The binder covers a patch near the C-terminal end of a CTP pyrophosphohydrolase from Eubacteriales. On this surface, a charged loop leads into short helical stretches that mix polar side chains with proline, tyrosine and leucine.

Target sequence: MSSQALFHVTVKAVIIHEGKILLLKKVQPSADGLGVWELPGGGMEYKEGPENALIREVREETGLELASLHIAATFHVVRSNLEIVGLNYRCTPVDVAVKLSDEHETYCWVRPDELDQYVSPKIYHDILKSV

Starting design, a 70-residue minibinder: EEPPKEVDEKSISEFRPLLAGGKAMVVRKDGKHFLIPLDEPEKYTKGFTDEEKKNIYKRAKRLKAYYASQ

Co-folded model of the target and the binder:
């Protein structure tokens, strides 16, 4: 008899403007902490739905409104007590007036071919498949 | 050792299947873009400094290890 599995749904926005992709750098809590670059996005809340979650997270983290969004790729993360189904949406913004929340210290518009210098190889690969 | 293949900035999207397929990476130097194979990258780094080569080899190793695990 298998135990009941718990899955978290994460939505990520691959926001493209003039061939570049928006990355956000997380605020680190320690003096020697390295900044972690990531796509805008976050966890889908219960009953929210993935597109609503994406719009909410993008607005909360970047202040941007999306002109379009399309499901582009999925990703999967398995850890000992956590399993994530990830959804990458290819997006275009209404404008590029980024206004960060307290969760991120800076942002950058990055060429797809340079992404491996910002994110892990897995995230780099997942983004390349989304564009 | 050979110089790497220079690619036009506007044509980089045409090489995306090689990047996503784990065959090559793009290195930028002095405003120019170069396509460097992940396999035996040291054969294609003529014209880069020792420090630039060190970074190229580190990037290639990380990417190669990821794609080998797929």
């Amino acid at each position: 008899m298998s135990s009941q599995a718990l899955f978290h749904v994460t939505v990520k926005a691959v926001i493209i403007h003039e061939g570049k992709i928006l990355l956000l750098k997380k605020v680190q809590p320690s003096a020697d902490g390295l900044g972690v670059w990531e796509l805008p996005g976050g966890g889908m809340e219960y009953k929210e739905g993935p597109e609503n979650a994406l719009i909410r997270e993008v607005r909360e983290e970047t202040g941007l409104e999306l002109a379009s969004l399309h499901i582009a790729a999925t990703f999967h993360v398995v850890r000992s007590n956590l399993e994530i189904v990830g959804l990458n949406y290819r997006c275009t913004p209404v404008d590029v007036a980024v206004k960060l929340s307290d969760e991120h210290e800076t942002y950058c518009w990055v060429r797809p071919d340079e992404l491996d210098q910002y994110v892990s190889p897995k995230i780099y690969h997942d983004i390349l498949k989304s564009v | 050792e050979e110089p790497p293949k220079e690619v036009d900035e506007k044509s980089i999207s045409e090489f995306r299947p090689l990047l996503a397929g784990g065959k090559a990476m793009v290195v930028r130097k002095d405003g120019k873009h170069f396509l460097i194979p992940l396999d035996e990258p040291e054969k294609y780094t003529k014209g880069f400094t020792d420090e630039e080569k060190k970074n190229i080899y580190k990037r290639a190793k990380r990417l190669k290890a990821y794609y080998a695990s797929q």

All structures and binding effects here are computed estimates, and none has been tested experimentally.

At the start, the binder's second helix lies against target Asp116, Gln117, Pro121, Lys122, Tyr124 and His125. Its first helix and two strands reach the loop around target Arg111 and Asp113. Each trial makes substitutions in the binder and is compared with the baseline, the best design so far.

Problem: Does changing leucine 19 to alanine, histidine 33 to alanine, lysine 53 to leucine and leucine 63 to arginine make a better binder?

Solution: No, it is predicted to be far worse, and no reliable complex emerges. Binder Leu19 and His33 normally touch target Asp113 and Arg111, respectively, while Lys53 has no steady partner. Binder Leu63 sits against target Asp116, Pro121 and Tyr124, where arginine's charge may be unwelcome, but the four effects cannot be separated.

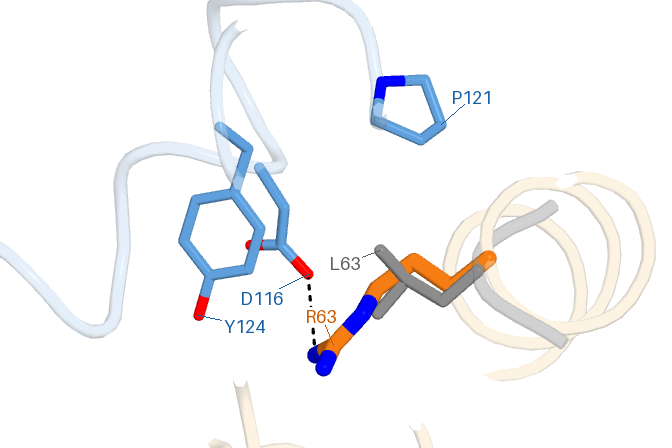
Leucine 63 to arginine, with the old side chain gray, the new one orange, and target Asp116, Pro121 and Tyr124 blue. These views use one predicted model apiece and draw its polar contacts as dashes; a bond that most other predictions lack is treated as absent in the text.

Problem: Should isoleucine 12 to leucine be considered a gain-of-binding variant?

Solution: No, predicted binding is about neutral, and the baseline stays. In the first helix, isoleucine rests on target Asp113, whereas leucine only grazes Arg111 and Asp113. The two have the same size and greasy character, which probably makes the exchange easy.

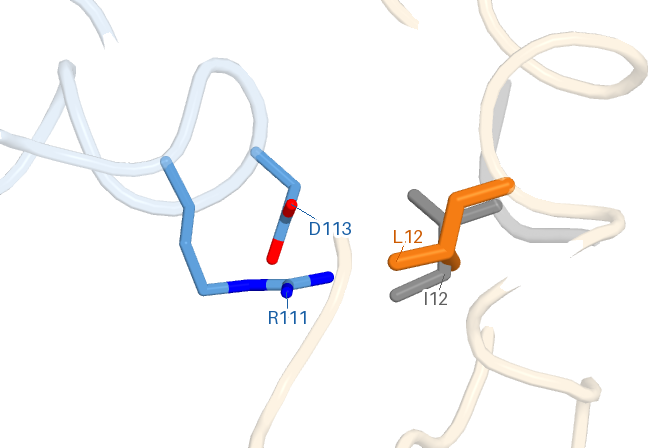
Isoleucine 12 to leucine, near target Arg111 and Asp113.

Problem: Does changing arginine 16 to phenylalanine, alanine 20 to serine, tyrosine 66 to threonine and tyrosine 67 to glutamine cost us any binding?

Solution: Yes, a large loss is predicted, with no dependable placement on the target. In the baseline, binder Arg16 touches target Val131 and Ala20 touches Leu128. The two binder tyrosines together cover target Pro121, Lys122 and His125. Removing both rings plausibly strips away much of that cover, though no substitution is tested alone.

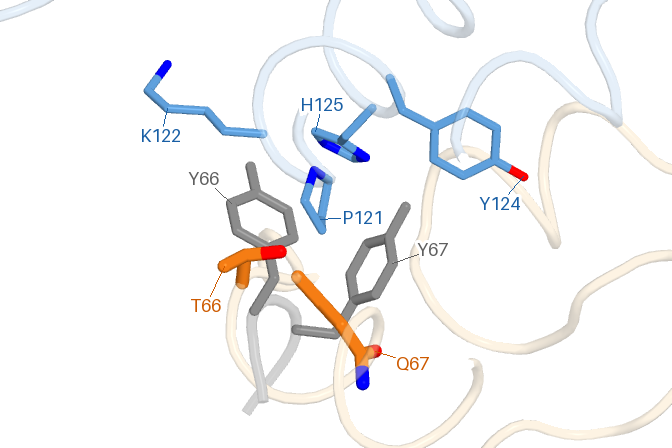
Tyrosine 66 to threonine and tyrosine 67 to glutamine, with target Pro121, Lys122, Tyr124 and His125.

Problem: In what direction, if any, would alanine 20 to phenylalanine move binding?

Solution: Sharply downward, by prediction. This loop alanine lies against target Leu128 and hydrogen-bonds to His125 through its backbone, and the variant finds no convincing fit. A large ring may be hard to accommodate while the loop sits this close to the target.

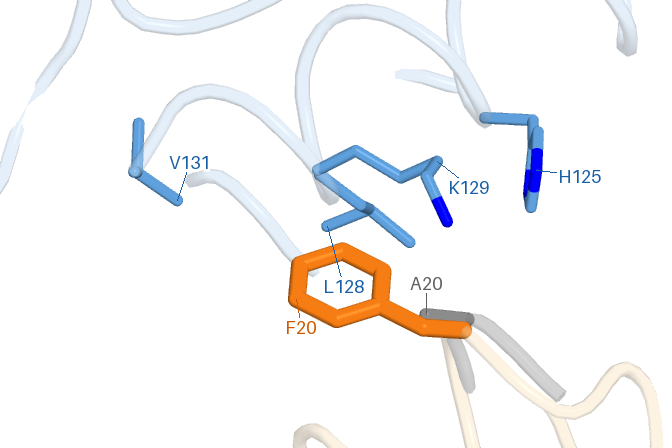
Alanine 20 to phenylalanine, laid onto the earlier pose beside target His125, Leu128, Lys129 and Val131.

Problem: After arginine 62 to phenylalanine, does the binder hold the target more or less avidly?

Solution: Much less avidly, the model suggests, and its placement becomes uncertain. Binder Arg62, in the second helix, leans on target Pro121. Arginine offers a flexible stalk with a hydrogen-bonding tip, and a rigid, nonpolar ring is probably a poor stand-in.

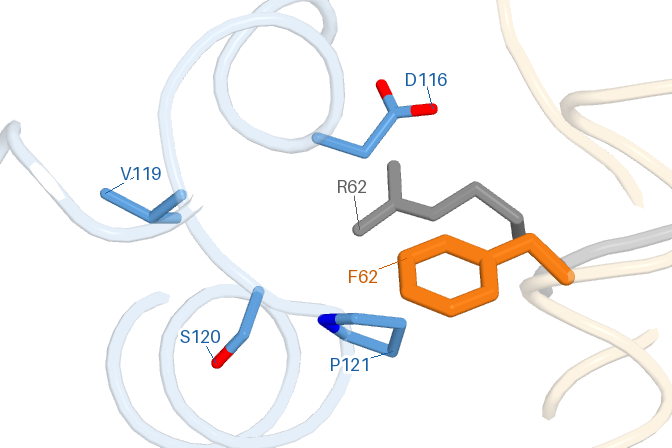
Arginine 62 to phenylalanine, with target Asp116, Val119, Ser120 and Pro121.

Problem: Does leucine 63 to serine make this a better binder?

Solution: No, a far worse one is predicted, with no trustworthy bound arrangement. Leucine fills the space between target Asp116, Pro121 and Tyr124. Small, polar serine presumably cannot supply the nonpolar surface that the two target rings favor.

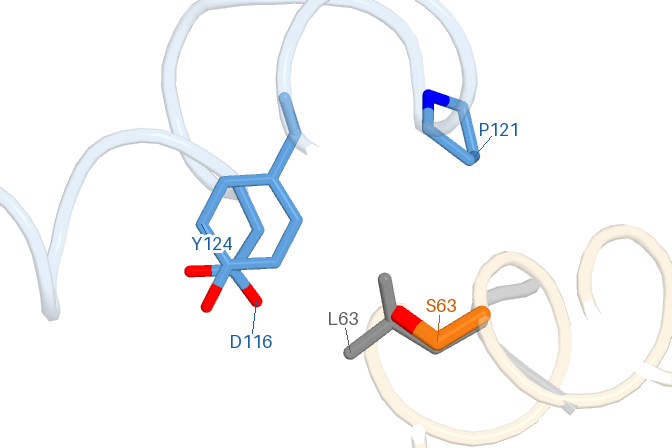
Leucine 63 to serine, facing target Asp116, Pro121 and Tyr124.

Problem: Should tyrosine 67 to leucine count as a gain-of-binding variant?

Solution: No, it loses a great deal of predicted binding. Tyrosine both rests on target His125 and hydrogen-bonds to it, while leucine keeps only the touch. The missing bond need not be the cause, since a shorter, wholly nonpolar side chain may simply suit this end of the helix poorly.

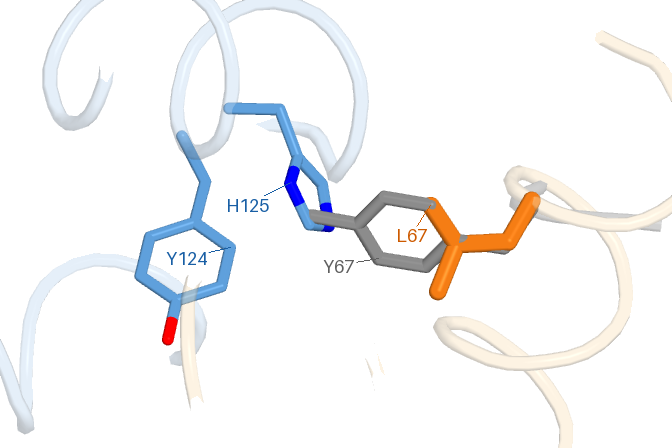
Tyrosine 67 to leucine, beside target Tyr124 and His125.

Problem: Does changing glutamate 9 to tyrosine, alanine 20 to phenylalanine, methionine 25 to leucine and histidine 33 to alanine cost us anything?

Solution: No, predicted binding improves, and all four carry forward as the new baseline. None of the new side chains holds a steady target contact, and the salt bridges from binder Glu9 to target Arg111 and binder Arg28 to target Glu114 disappear.

The gain may come from the first helix. Binder Ile12 leaves target Asp113 for the nonpolar Pro112 and Val131, and binder Phe15 now meets Asp113. No single substitution can take the credit, but Phe20, harmful alone, is evidently tolerated in this company.

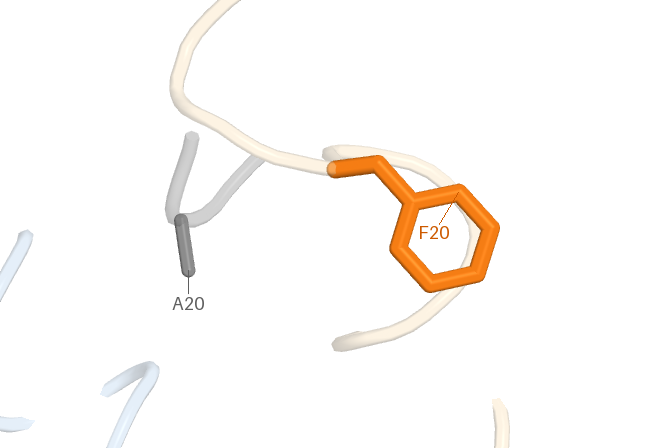
Alanine 20 to phenylalanine, with the old binder laid onto the new pose and no target residue close enough to draw.

Problem: Which way, if any, would asparagine 55 to leucine move binding?

Solution: Far downward in the prediction, which no longer places the binder with confidence. In the baseline, this second-helix asparagine hydrogen-bonds to target Gln117. Leucine is similar in size but cannot pair with an amide, so the position probably needs polarity.

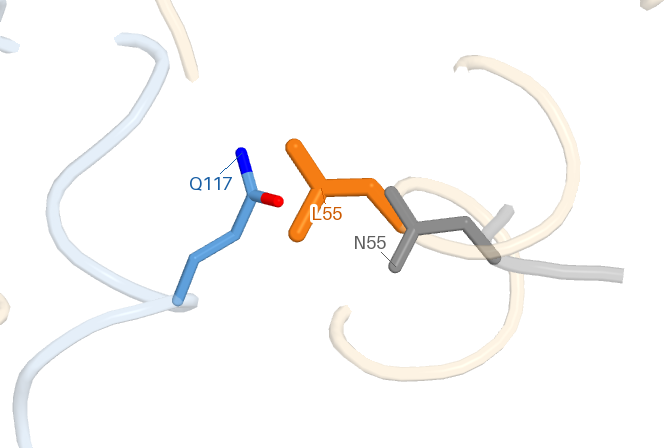
Asparagine 55 to leucine, laid onto the earlier pose next to target Gln117.

Problem: After leucine 63 to glycine, is the target bound more or less avidly?

Solution: Much less avidly, according to the model. The contacts with target Asp116, Pro121 and Tyr124 vanish along with the side chain. Glycine can also loosen a helix, but the similar result with serine points to missing nonpolar bulk.

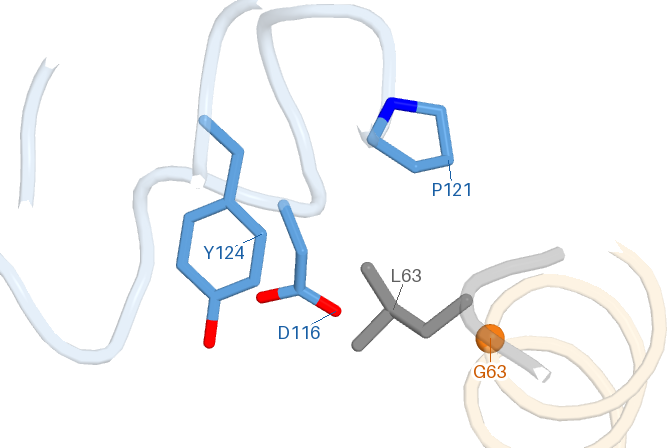
Leucine 63 to glycine, opposite target Asp116, Pro121 and Tyr124.

Problem: Does changing isoleucine 12 to glutamate, leucine 19 to alanine, isoleucine 56 to phenylalanine and tyrosine 67 to leucine make a better binder?

Solution: No, a worse one is predicted. The binder shifts, and its position 12 trades target Ile16, Pro112 and Val131 for Thr92, perhaps because a charge suits that greasy patch badly. Binder position 19 lets go of target Leu128, position 67 loses its hydrogen bond to His125, and position 56 still has no steady partner. Binder Tyr9 gains contacts, but Asn55 and Arg59 release target Gln117. The blame cannot be pinned on one substitution.

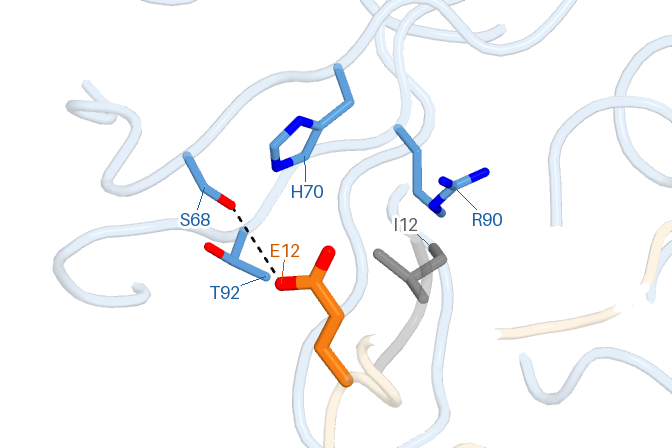
Isoleucine 12 to glutamate, with the old binder laid onto the new pose near target Ser68, His70, Arg90 and Thr92.

Problem: Should lysine 23 to asparagine be considered a gain-of-binding variant?

Solution: Yes, it gains predicted binding and becomes the baseline. Neither side chain at this loop position touches the target steadily, yet binder Tyr9 now meets target Pro112, and binder Arg16 meets target Lys129. The effect seems indirect, possibly because asparagine favors a turn that seats the first helix better.

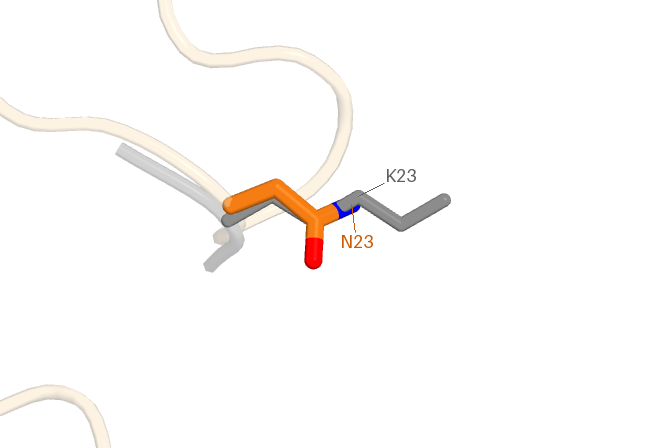
Lysine 23 to asparagine, with no target residue close enough to draw.

Problem: Does changing arginine 16 to leucine, valine 26 to alanine, asparagine 55 to alanine and arginine 59 to tyrosine cost us any binding?

Solution: Yes, the predicted loss is large, and no credible complex remains. In the baseline, binder Arg16 touches target Leu128 and Lys129, Val26 touches Asp113, and Asn55 bonds to Gln117. Binder Arg59 forms a salt bridge with target Asp116 and a hydrogen bond to the Asp113 backbone. Dismantling this polar network is a likely contributor, though the effects are mixed together.

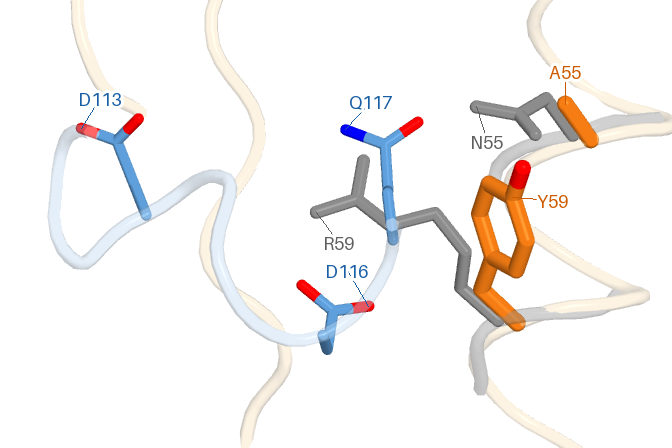
Arginine 59 to tyrosine and asparagine 55 to alanine, laid onto the earlier pose by target Asp113, Asp116 and Gln117.

Problem: In what direction, if any, would tyrosine 67 to leucine move binding from the current baseline?

Solution: Steeply downward again, by prediction. This time leucine keeps no steady contact with target His125, and binder Leu63 slips off target Asp116. New contacts from binder Leu19 to target Tyr124 and binder Phe20 to target His125 do not compensate.

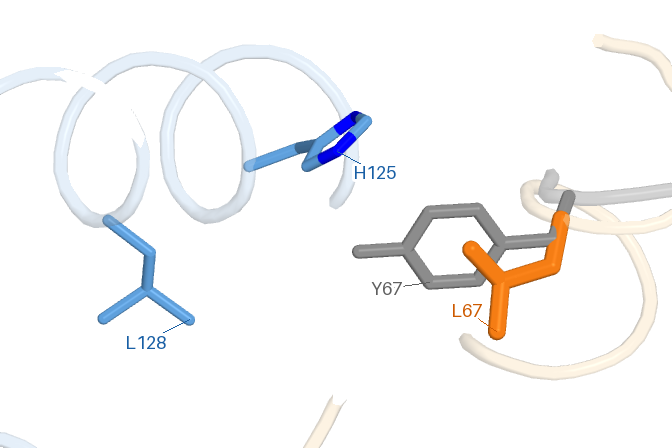
Tyrosine 67 to leucine, with target His125 and Leu128.

Problem: After tyrosine 67 to arginine, does the binder hold on more or less avidly?

Solution: Apparently neither, as predicted binding is about unchanged, and tyrosine stays. Arginine has no steady contact with target His125, and binder Leu19 loses target Leu128. The hydrogen bond is therefore dispensable here. A long side chain with a polar end may be enough, but the contacts do not explain why arginine outperforms leucine.

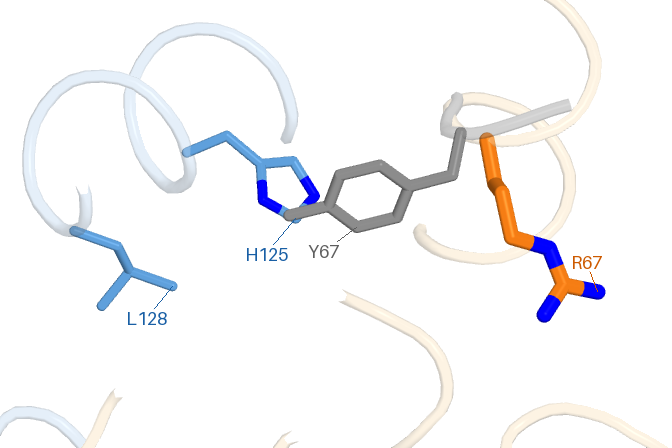
Tyrosine 67 to arginine, with target His125 and Leu128.

Problem: Does changing tyrosine 9 to serine, isoleucine 12 to glutamate, phenylalanine 15 to tryptophan and leucine 19 to methionine make a better binder?

Solution: No, it is predicted to be far worse. Binder position 9 loses target Pro112 and a hydrogen bond to Asp113. Position 12 leaves target Ile16, Ile21, Pro112 and Val131 and brings a negative charge near Asp113. Binder Trp15 and Met19 touch Asp113 but give up Leu128, although Phe20 picks it up. Lost nonpolar packing and charge repulsion may both contribute.

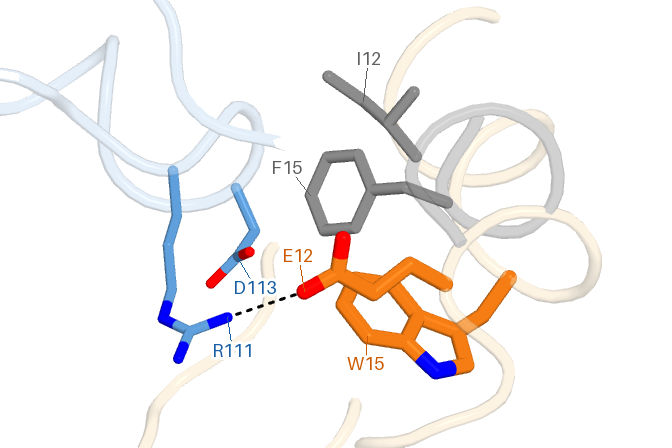
Isoleucine 12 to glutamate and phenylalanine 15 to tryptophan, with the old binder laid onto the new pose by target Arg111 and Asp113.

The best design carries glutamate 9 to tyrosine, alanine 20 to phenylalanine, lysine 23 to asparagine, methionine 25 to leucine and histidine 33 to alanine. It is predicted to bind far better than the start, with a confidently modeled interface.

Final sequence: EEPPKEVDYKSISEFRPLLFGGNALVVRKDGKAFLIPLDEPEKYTKGFTDEEKKNIYKRAKRLKAYYASQ

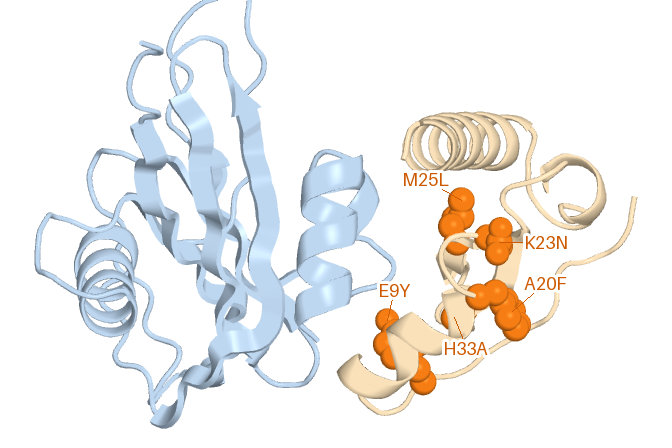
The final complex, with the target pale blue, the binder pale orange, and side chains that differ from the start as orange spheres.

Along the binder's second helix, the predictions favor nonpolar bulk at Leu63 against target Pro121 and Tyr124, with polar partners nearby. Binder Asn55 pairs with target Gln117, Arg59 with Asp116, and Arg62 with the backbone of Asp116 and Val119. Binder Tyr66 covers target Pro121, Lys122 and His125, and position 67 accepts tyrosine or arginine.

Along the first helix, the favored design sets hydrophobic Ile12, Phe15 and Leu19 against the patch formed by target Ile16, Ile21, Pro112, Leu128 and Val131. Binder Tyr9 and Arg28 give target Asp113 polar partners, and Asn23 appears to help from outside the interface.

The predictions argue against small side chains at binder position 63, leucine at 55 or 67, and phenylalanine at 62. Glutamate at 12 also looks unfavorable, though it appears only alongside other substitutions.